Nanobody mutations at the YbeY interface

The target is the rRNA maturation RNase YbeY from Candidatus Shapirobacteria, or possibly one domain of it.

Target sequence: MFSINVNFVDSRTMRRFNKKYRNLDKPTTVLTFYYGEDQVVKDTCLGEVFICLAQAKKQNLTVTKLIIHGFSNLLSQIPAAKLKST

Starting nanobody, numbered sequentially along its chain: EVQLVESGGGTVQPGGSLRLSCEVSGTGFIISELGWDRQAPGKQRELVATIDDDGSTDYADSVKGRFAISRDKDKNTVYLEMNNLKPEDTAVYYCDVLIRGLRRPPPRISWGQGTQVTVSS

The two are predicted to dock like this:
Amino acid sequence: MFSINVNFVDSRTMRRFNKKYRNLDKPTTVLTFYYGEDQVVKDTCLGEVFICLAQAKKQNLTVTKLIIHGFSNLLSQIPAAKLKST
Amino acid sequence: EVQLVESGGGTVQPGGSLRLSCEVSGTGFIISELGWDRQAPGKQRELVATIDDDGSTDYADSVKGRFAISRDKDKNTVYLEMNNLKPEDTAVYYCDVLIRGLRRPPPRISWGQGTQVTVSS
């Protein structure tokens, strides 16, 4: 069973993360950070999903949709060999 | 845990200069970026300047050409040189740090308690 960590951040923090790690100087609704294969092997947590509620409200998106999007993004980063063993 | 201690605030006349310092301490993290924010009375906190781990800097338009951010990696200290100060620069200035854990890549941000800068005649 895979899991994710979900964190909520304000628009200012999201903009800073988006600029630093995605080179886009604007806030966004969701960002994902994959922990990498070593961490996934140890504790099955895929990574972390940052959600900005203020941006979600502006774009009329639910937190549930953003969590699902973040989880799907992180699942797509798992190597095929790891998926077969779990 | 990360700890941030700002110093160097005070009262100056318009056109004056101040240098803010922020010492970053603690263990169990990697510094990805350092910065300065400010919050004027009745306004929201705004990012003023940042410096990356590779030395790249960025500034708010309102302070470009007047403020300069720098760091001393040996002392884990970040500085903000503020020149040609104006009354609209009056604010509490916060040091900030963008960190990540040694074993987990997701970022975290922390702020100091702030130092007051007052520009008045």

Every structure and effect described here comes from computational prediction rather than measurement.

1. Q: The starting nanobody is the first baseline. Its G35, in CDR1, only grazes target R16. What does G35W do? A: The variant ranks far lower, and the baseline stands. No reliable binding pose emerges, so the cause is uncertain, but there may be too little room here for tryptophan.

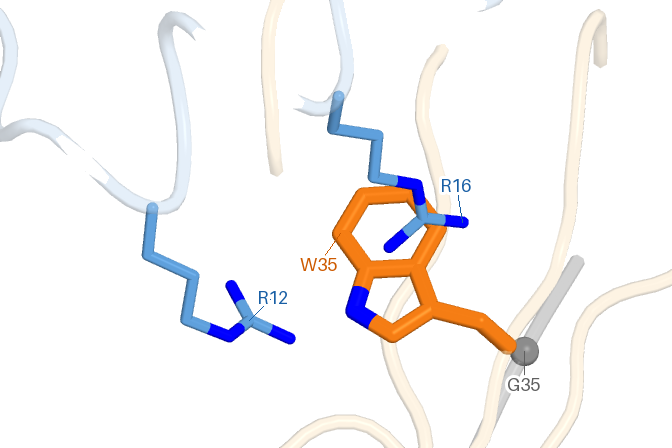
G35W laid onto the baseline pose, with the old residue in gray, the new one in orange and target R12 and R16 in blue. Each close-up shows one of several predicted models, with close polar atoms joined by dashes; the description keeps to bonds found in a majority of the models.

2. Q: In CDR2, binder D52 and D53 both form salt bridges with target K20. How does D52H with D53F fare? A: Predicted affinity falls sharply, and neither mutation is kept. The new contacts are uncertain, but removing both carboxylates probably leaves the lysine's positive charge less well compensated.

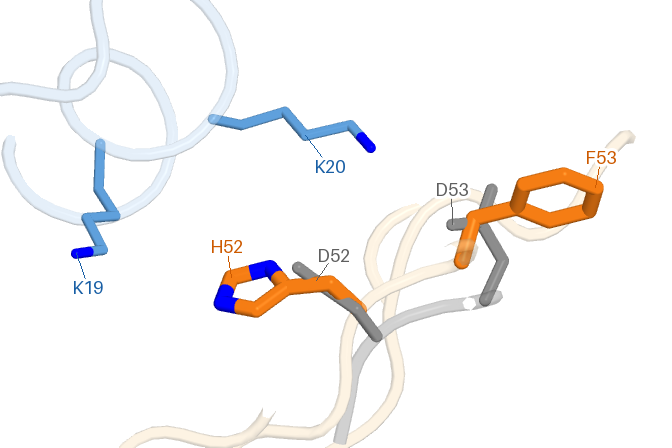
D52H and D53F with target K19 and K20.

3. Q: In CDR3, binder R104 and P105 lie against target Y35, and R104 also pairs with target D43. What follows from R104S with P105T? A: This variant is a poorer predicted binder and is set aside. Its placement is unclear, though small polar side chains may cover the tyrosine less well, and serine cannot replace the salt bridge.

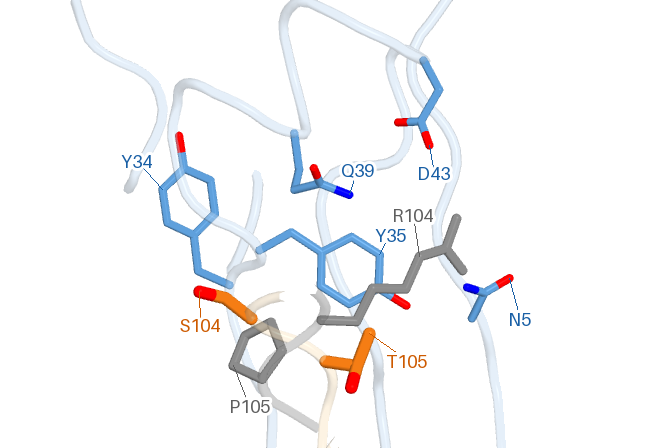
R104S and P105T laid onto the baseline pose, with target Y34, Y35 and D43.

4. Q: What if binder P105, resting on target Y35, changes alone through P105Y? A: The mutation is predicted to weaken binding, so proline stays. There is no dependable pose to inspect. Proline's compact ring and restricted backbone may suit this part of the loop, which would also fit the result for the threonine-containing variant.

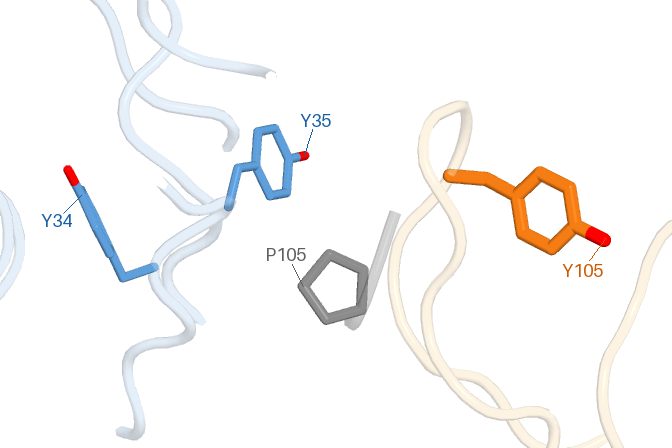
P105Y laid onto the baseline pose, with target Y34 and Y35.

5. Q: Binder E33, in CDR1, forms a salt bridge with target R16, while P107, in CDR3, sits among target F17, Y21, F33 and F50. What is the effect of E33T with P107V? A: The pair is expected to reduce affinity greatly and is dropped. The resulting complex is uncertain. Losing the charge pair, losing proline's fit against the aromatic rings, or both could be responsible.

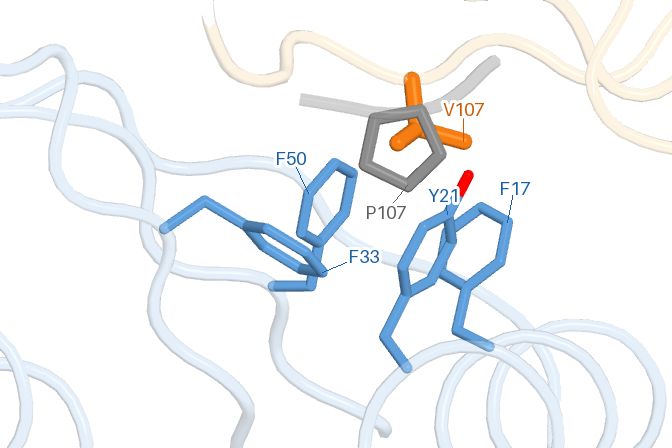
P107V laid onto the baseline pose, with target F17, Y21, F33 and F50.

6. Q: In CDR2, binder T50 brushes target R16, and D52 pairs with target K20. How does T50I with D52A compare? A: It ranks lower, leaving the baseline unchanged. No trustworthy contacts can be read. A second setback involving D52 suggests that its negative charge is useful, although neither variant changes that residue alone.

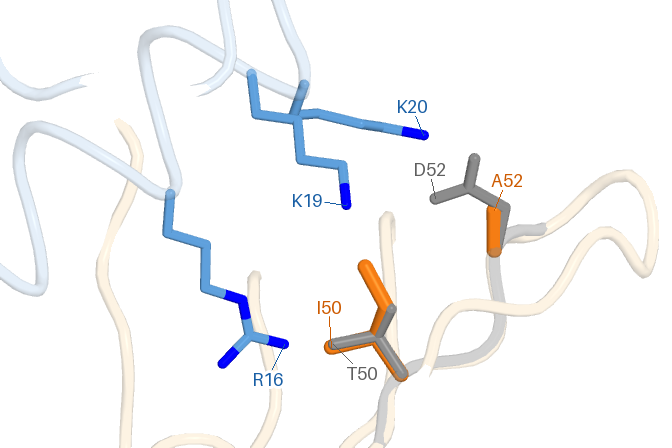
T50I and D52A laid onto the baseline pose, with target R16, K19 and K20.

7. Q: Binder T50 lies at the edge of target R16, and binder P107 meets the target's aromatic cluster. What happens with T50Q and P107G? A: Predicted affinity falls steeply, and both are discarded. The binder cannot be placed with confidence. Glycine would remove the ring's packing surface and loosen the loop, but the glutamine may contribute too.

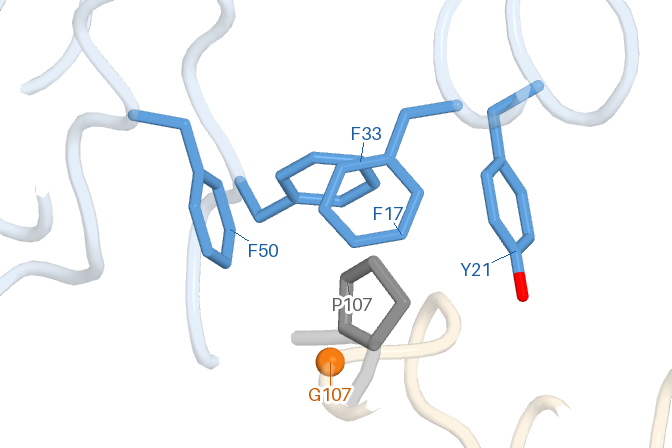
P107G laid onto the baseline pose, with target F17, Y21, F33 and F50.

8. Q: Binder D53 pairs with target K20, and P106, in CDR3, contacts target F33, Y35, E48 and F50. What do D53Y and P106I do together? A: The variant ranks about the same, so the baseline is retained. Binder Y53 makes no stable contact, while I106 still meets target Y35, E48 and F50. Binder R104 gains a salt bridge to target E37, but binder P105 loses target Y35 and binder R108 loses target E48. Positions 53 and 106 appear to tolerate change, though gains and losses may be cancelling.

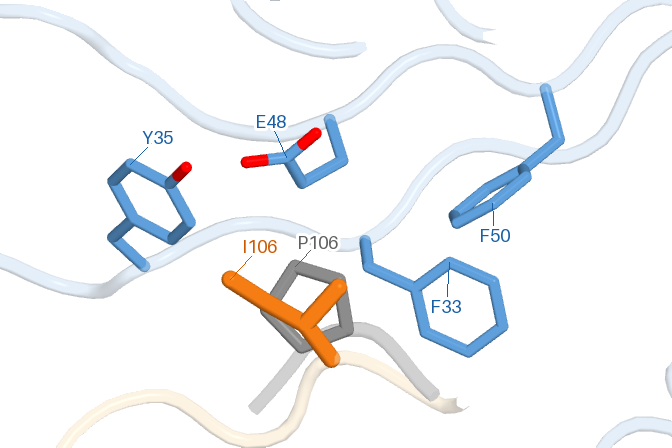
P106I with target F33, Y35, E48 and F50.

9. Q: Binder L98, in CDR3, nestles against F17, K20 and Y21 on a target helix. What does L98G do? A: It gives a much poorer predicted binder, and leucine remains. No clear pose is available, but removing the side chain probably leaves a gap in the hydrophobic packing.

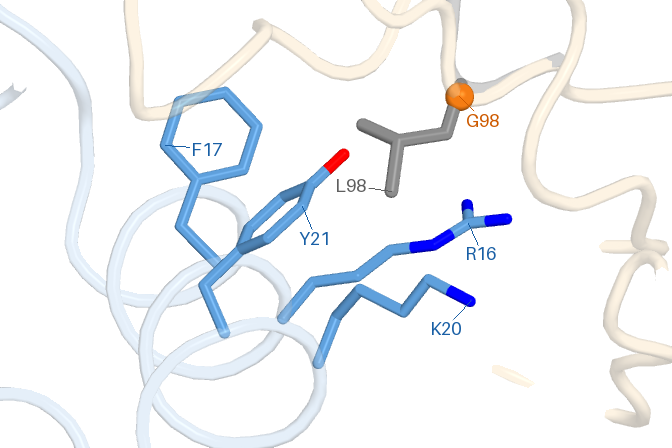
L98G laid onto the baseline pose, with target R16, F17, K20 and Y21.

10. Q: Binder T50 scarcely reaches target R16, while R108, in CDR3, forms a salt bridge with target E48. How does T50Q with R108Y fare? A: The combination is predicted to weaken binding greatly and is not adopted. Its contacts are unresolved. The lost charge pair is a plausible cause, yet variant 8 loses that bridge without an overall penalty, and T50Q also occurs in the much lower-ranked variant 7.

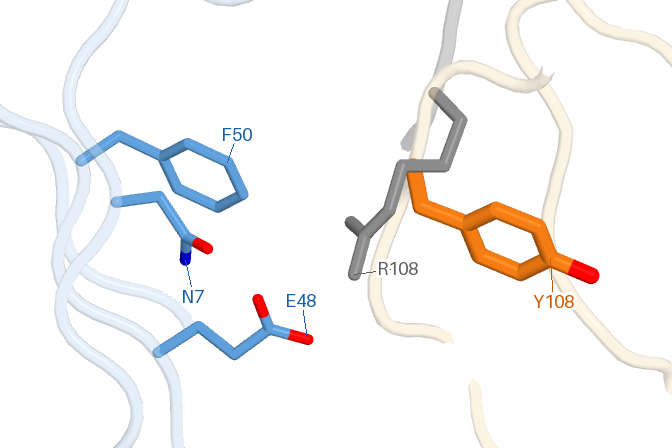
R108Y with target N7, E48 and F50.

11. Q: Binder L98 touches target F17, K20 and Y21. What is the effect of L98Y? A: This variant ranks far lower, and the baseline holds. Without a reliable pose the reason is tentative, but a rigid ring with a polar hydroxyl may fit poorly where leucine sits. Taken with L98G, this suggests that the site needs filling with a suitable shape.

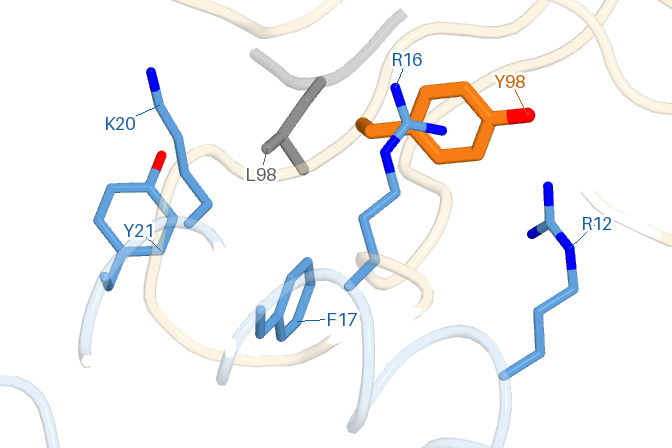
L98Y laid onto the baseline pose, with target R16, F17, K20 and Y21.

12. Q: Binder L98 rests on the target helix, and binder P106 lies against target F33, Y35, E48 and F50. What comes of L98F with P106D? A: The pair is expected to reduce affinity substantially, so neither is carried forward. The geometry is uncertain. Phenylalanine may share tyrosine's shape problem, and aspartate may be repelled by target E48, but the effects cannot be separated.

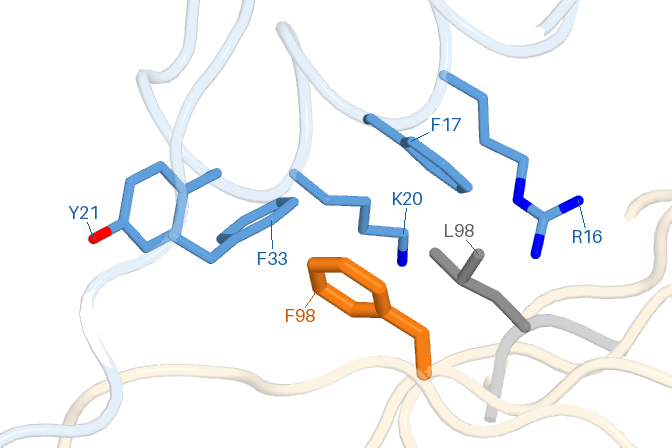
L98F with target R16, F17, K20, Y21 and F33.

13. Q: Binder S32, in CDR1, has a backbone hydrogen bond with target K20 and another hydrogen bond with target Y21. What does S32I do? A: Predicted affinity rises, and S32I enters the baseline. The isoleucine lies against target K20. Binder E33 gains packing against target R16 and a salt bridge to target K20, while binder L98 loses contact with target Y21. Covering the lysine's hydrocarbon stem, together with these nearby adjustments, seems to outweigh the lost hydrogen bonds.

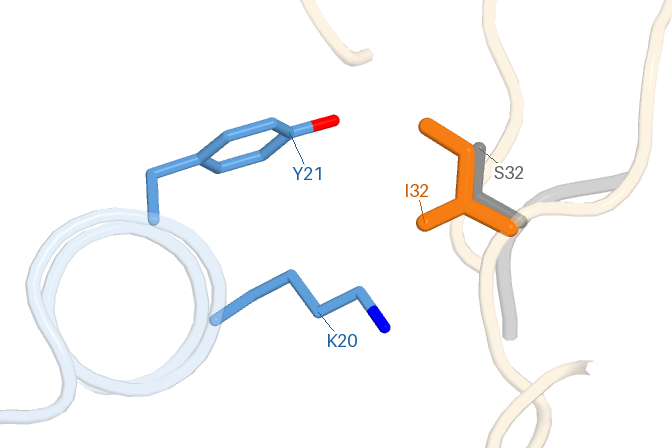
S32I with target K20 and Y21.

14. Q: Binder L98 now contacts target F17 and K20, and its CDR3 neighbor I99 has no consistent target contact. How does L98M with I99F compare? A: It is a better predicted binder, and both mutations join S32I in the baseline. M98 reaches target R16 as well as F17 and K20, while F99 still has no stable partner on the target. Binder framework residue D37 picks up a salt bridge to target R12, and binder E33 loses its newly gained contacts. Flexible methionine may follow the helix surface better than an aromatic ring, although F99 could also help by shaping the loop.

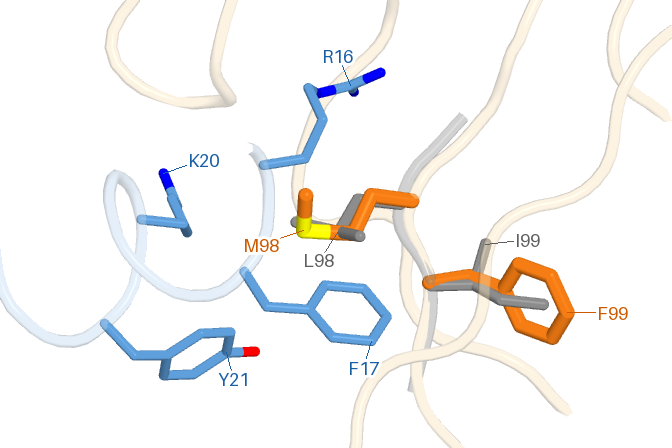
L98M and I99F with target R16, F17, K20 and Y21.

15. Q: In CDR3, binder G101 makes no lasting target contact, while P106 meets target F33, Y35, E48 and F50. What follows from G101R with P106G? A: The pair is predicted to strengthen binding and is added to the baseline. R101 forms a salt bridge with target E48, and G106 only skims target F33, E48 and F50. The bridge from binder D37 to target R12 is lost. The new charge pair may repay the reduced packing, or glycine may let the loop adjust, but neither mutation is tested alone.

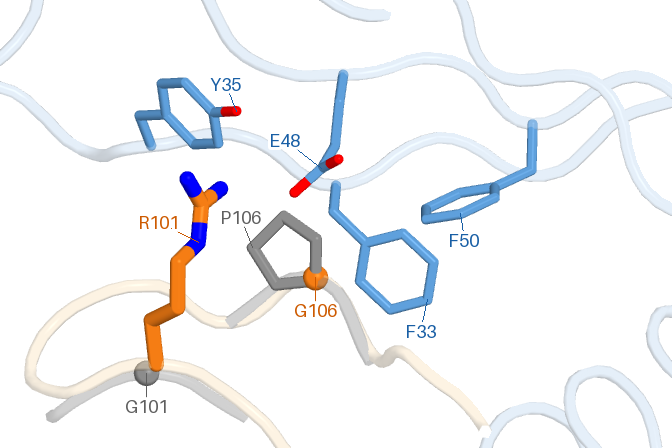
G101R and P106G with target F33, Y35, E48 and F50.

16. Q: Binder R101 pairs with target E48, and binder P107 sits against target F17, Y21, F33 and F50. What do R101N and P107F do? A: Predicted affinity falls a long way, and the baseline is kept. No convincing pose results. Asparagine gives up the positive charge, and phenylalanine may be too large for the space proline occupies.

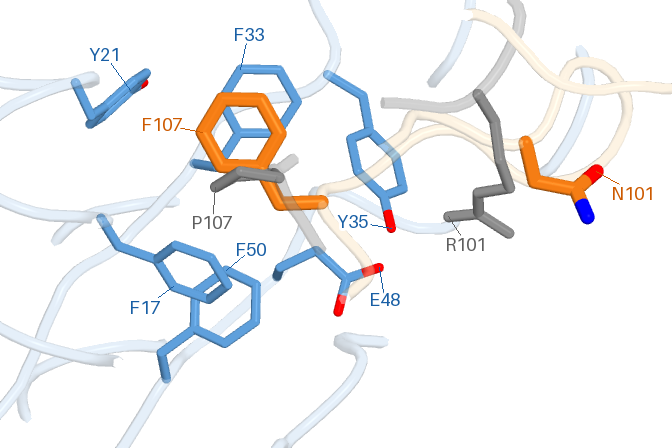
R101N and P107F with target F17, Y21, F33, Y35, E48 and F50.

The best design overall is variant 15, which carries S32I, L98M, I99F, G101R and P106G. It ranks far higher than the starting nanobody, and its interface is predicted with moderate confidence.

Final sequence: EVQLVESGGGTVQPGGSLRLSCEVSGTGFIIIELGWDRQAPGKQRELVATIDDDGSTDYADSVKGRFAISRDKDKNTVYLEMNNLKPEDTAVYYCDVMFRRLRRPGPRISWGQGTQVTVSS

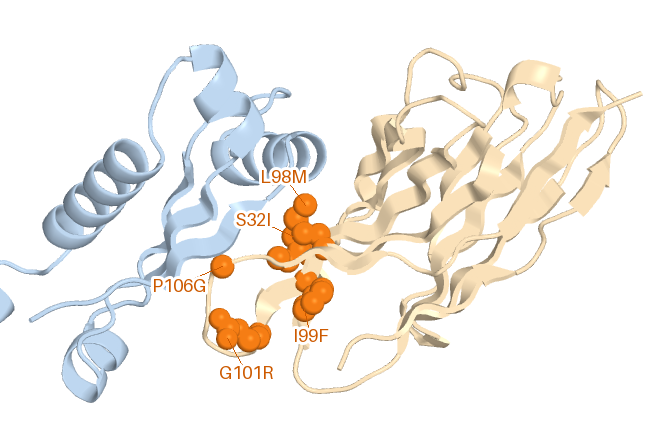
The final complex, with the target in pale blue, the binder in pale orange and side chains that differ from the start as orange spheres.

Along the target's positively charged helix, the predictions favor a mix of acidic and nonpolar binder side chains. Binder E33 and D96 pair with target R16, binder D52 with target K20, and binder D58 with target K19. Isoleucine at binder position 32 covers target K20, and position 98 favors a nonaromatic hydrophobic residue against target F17 and K20, with methionine, accompanied by F99, ranking highest.

Across the target's aromatic patch, the predictions favor keeping binder P107 among target F17, Y21, F33 and F50, and binder R104 and P105 against target Y35. The case for P107 rests on paired mutations, all of which rank far lower. Arginines at binder positions 101 and 108 complement target E48, while position 106 accommodates isoleucine or glycine in the combinations tried.

The clearest things to avoid in the binder, on these predictions, are tryptophan at 35, glycine or tyrosine at 98, and tyrosine at 105. Paired mutations also caution against replacing T50, removing the charge at 52, or placing phenylalanine at 98 or an acid at 106.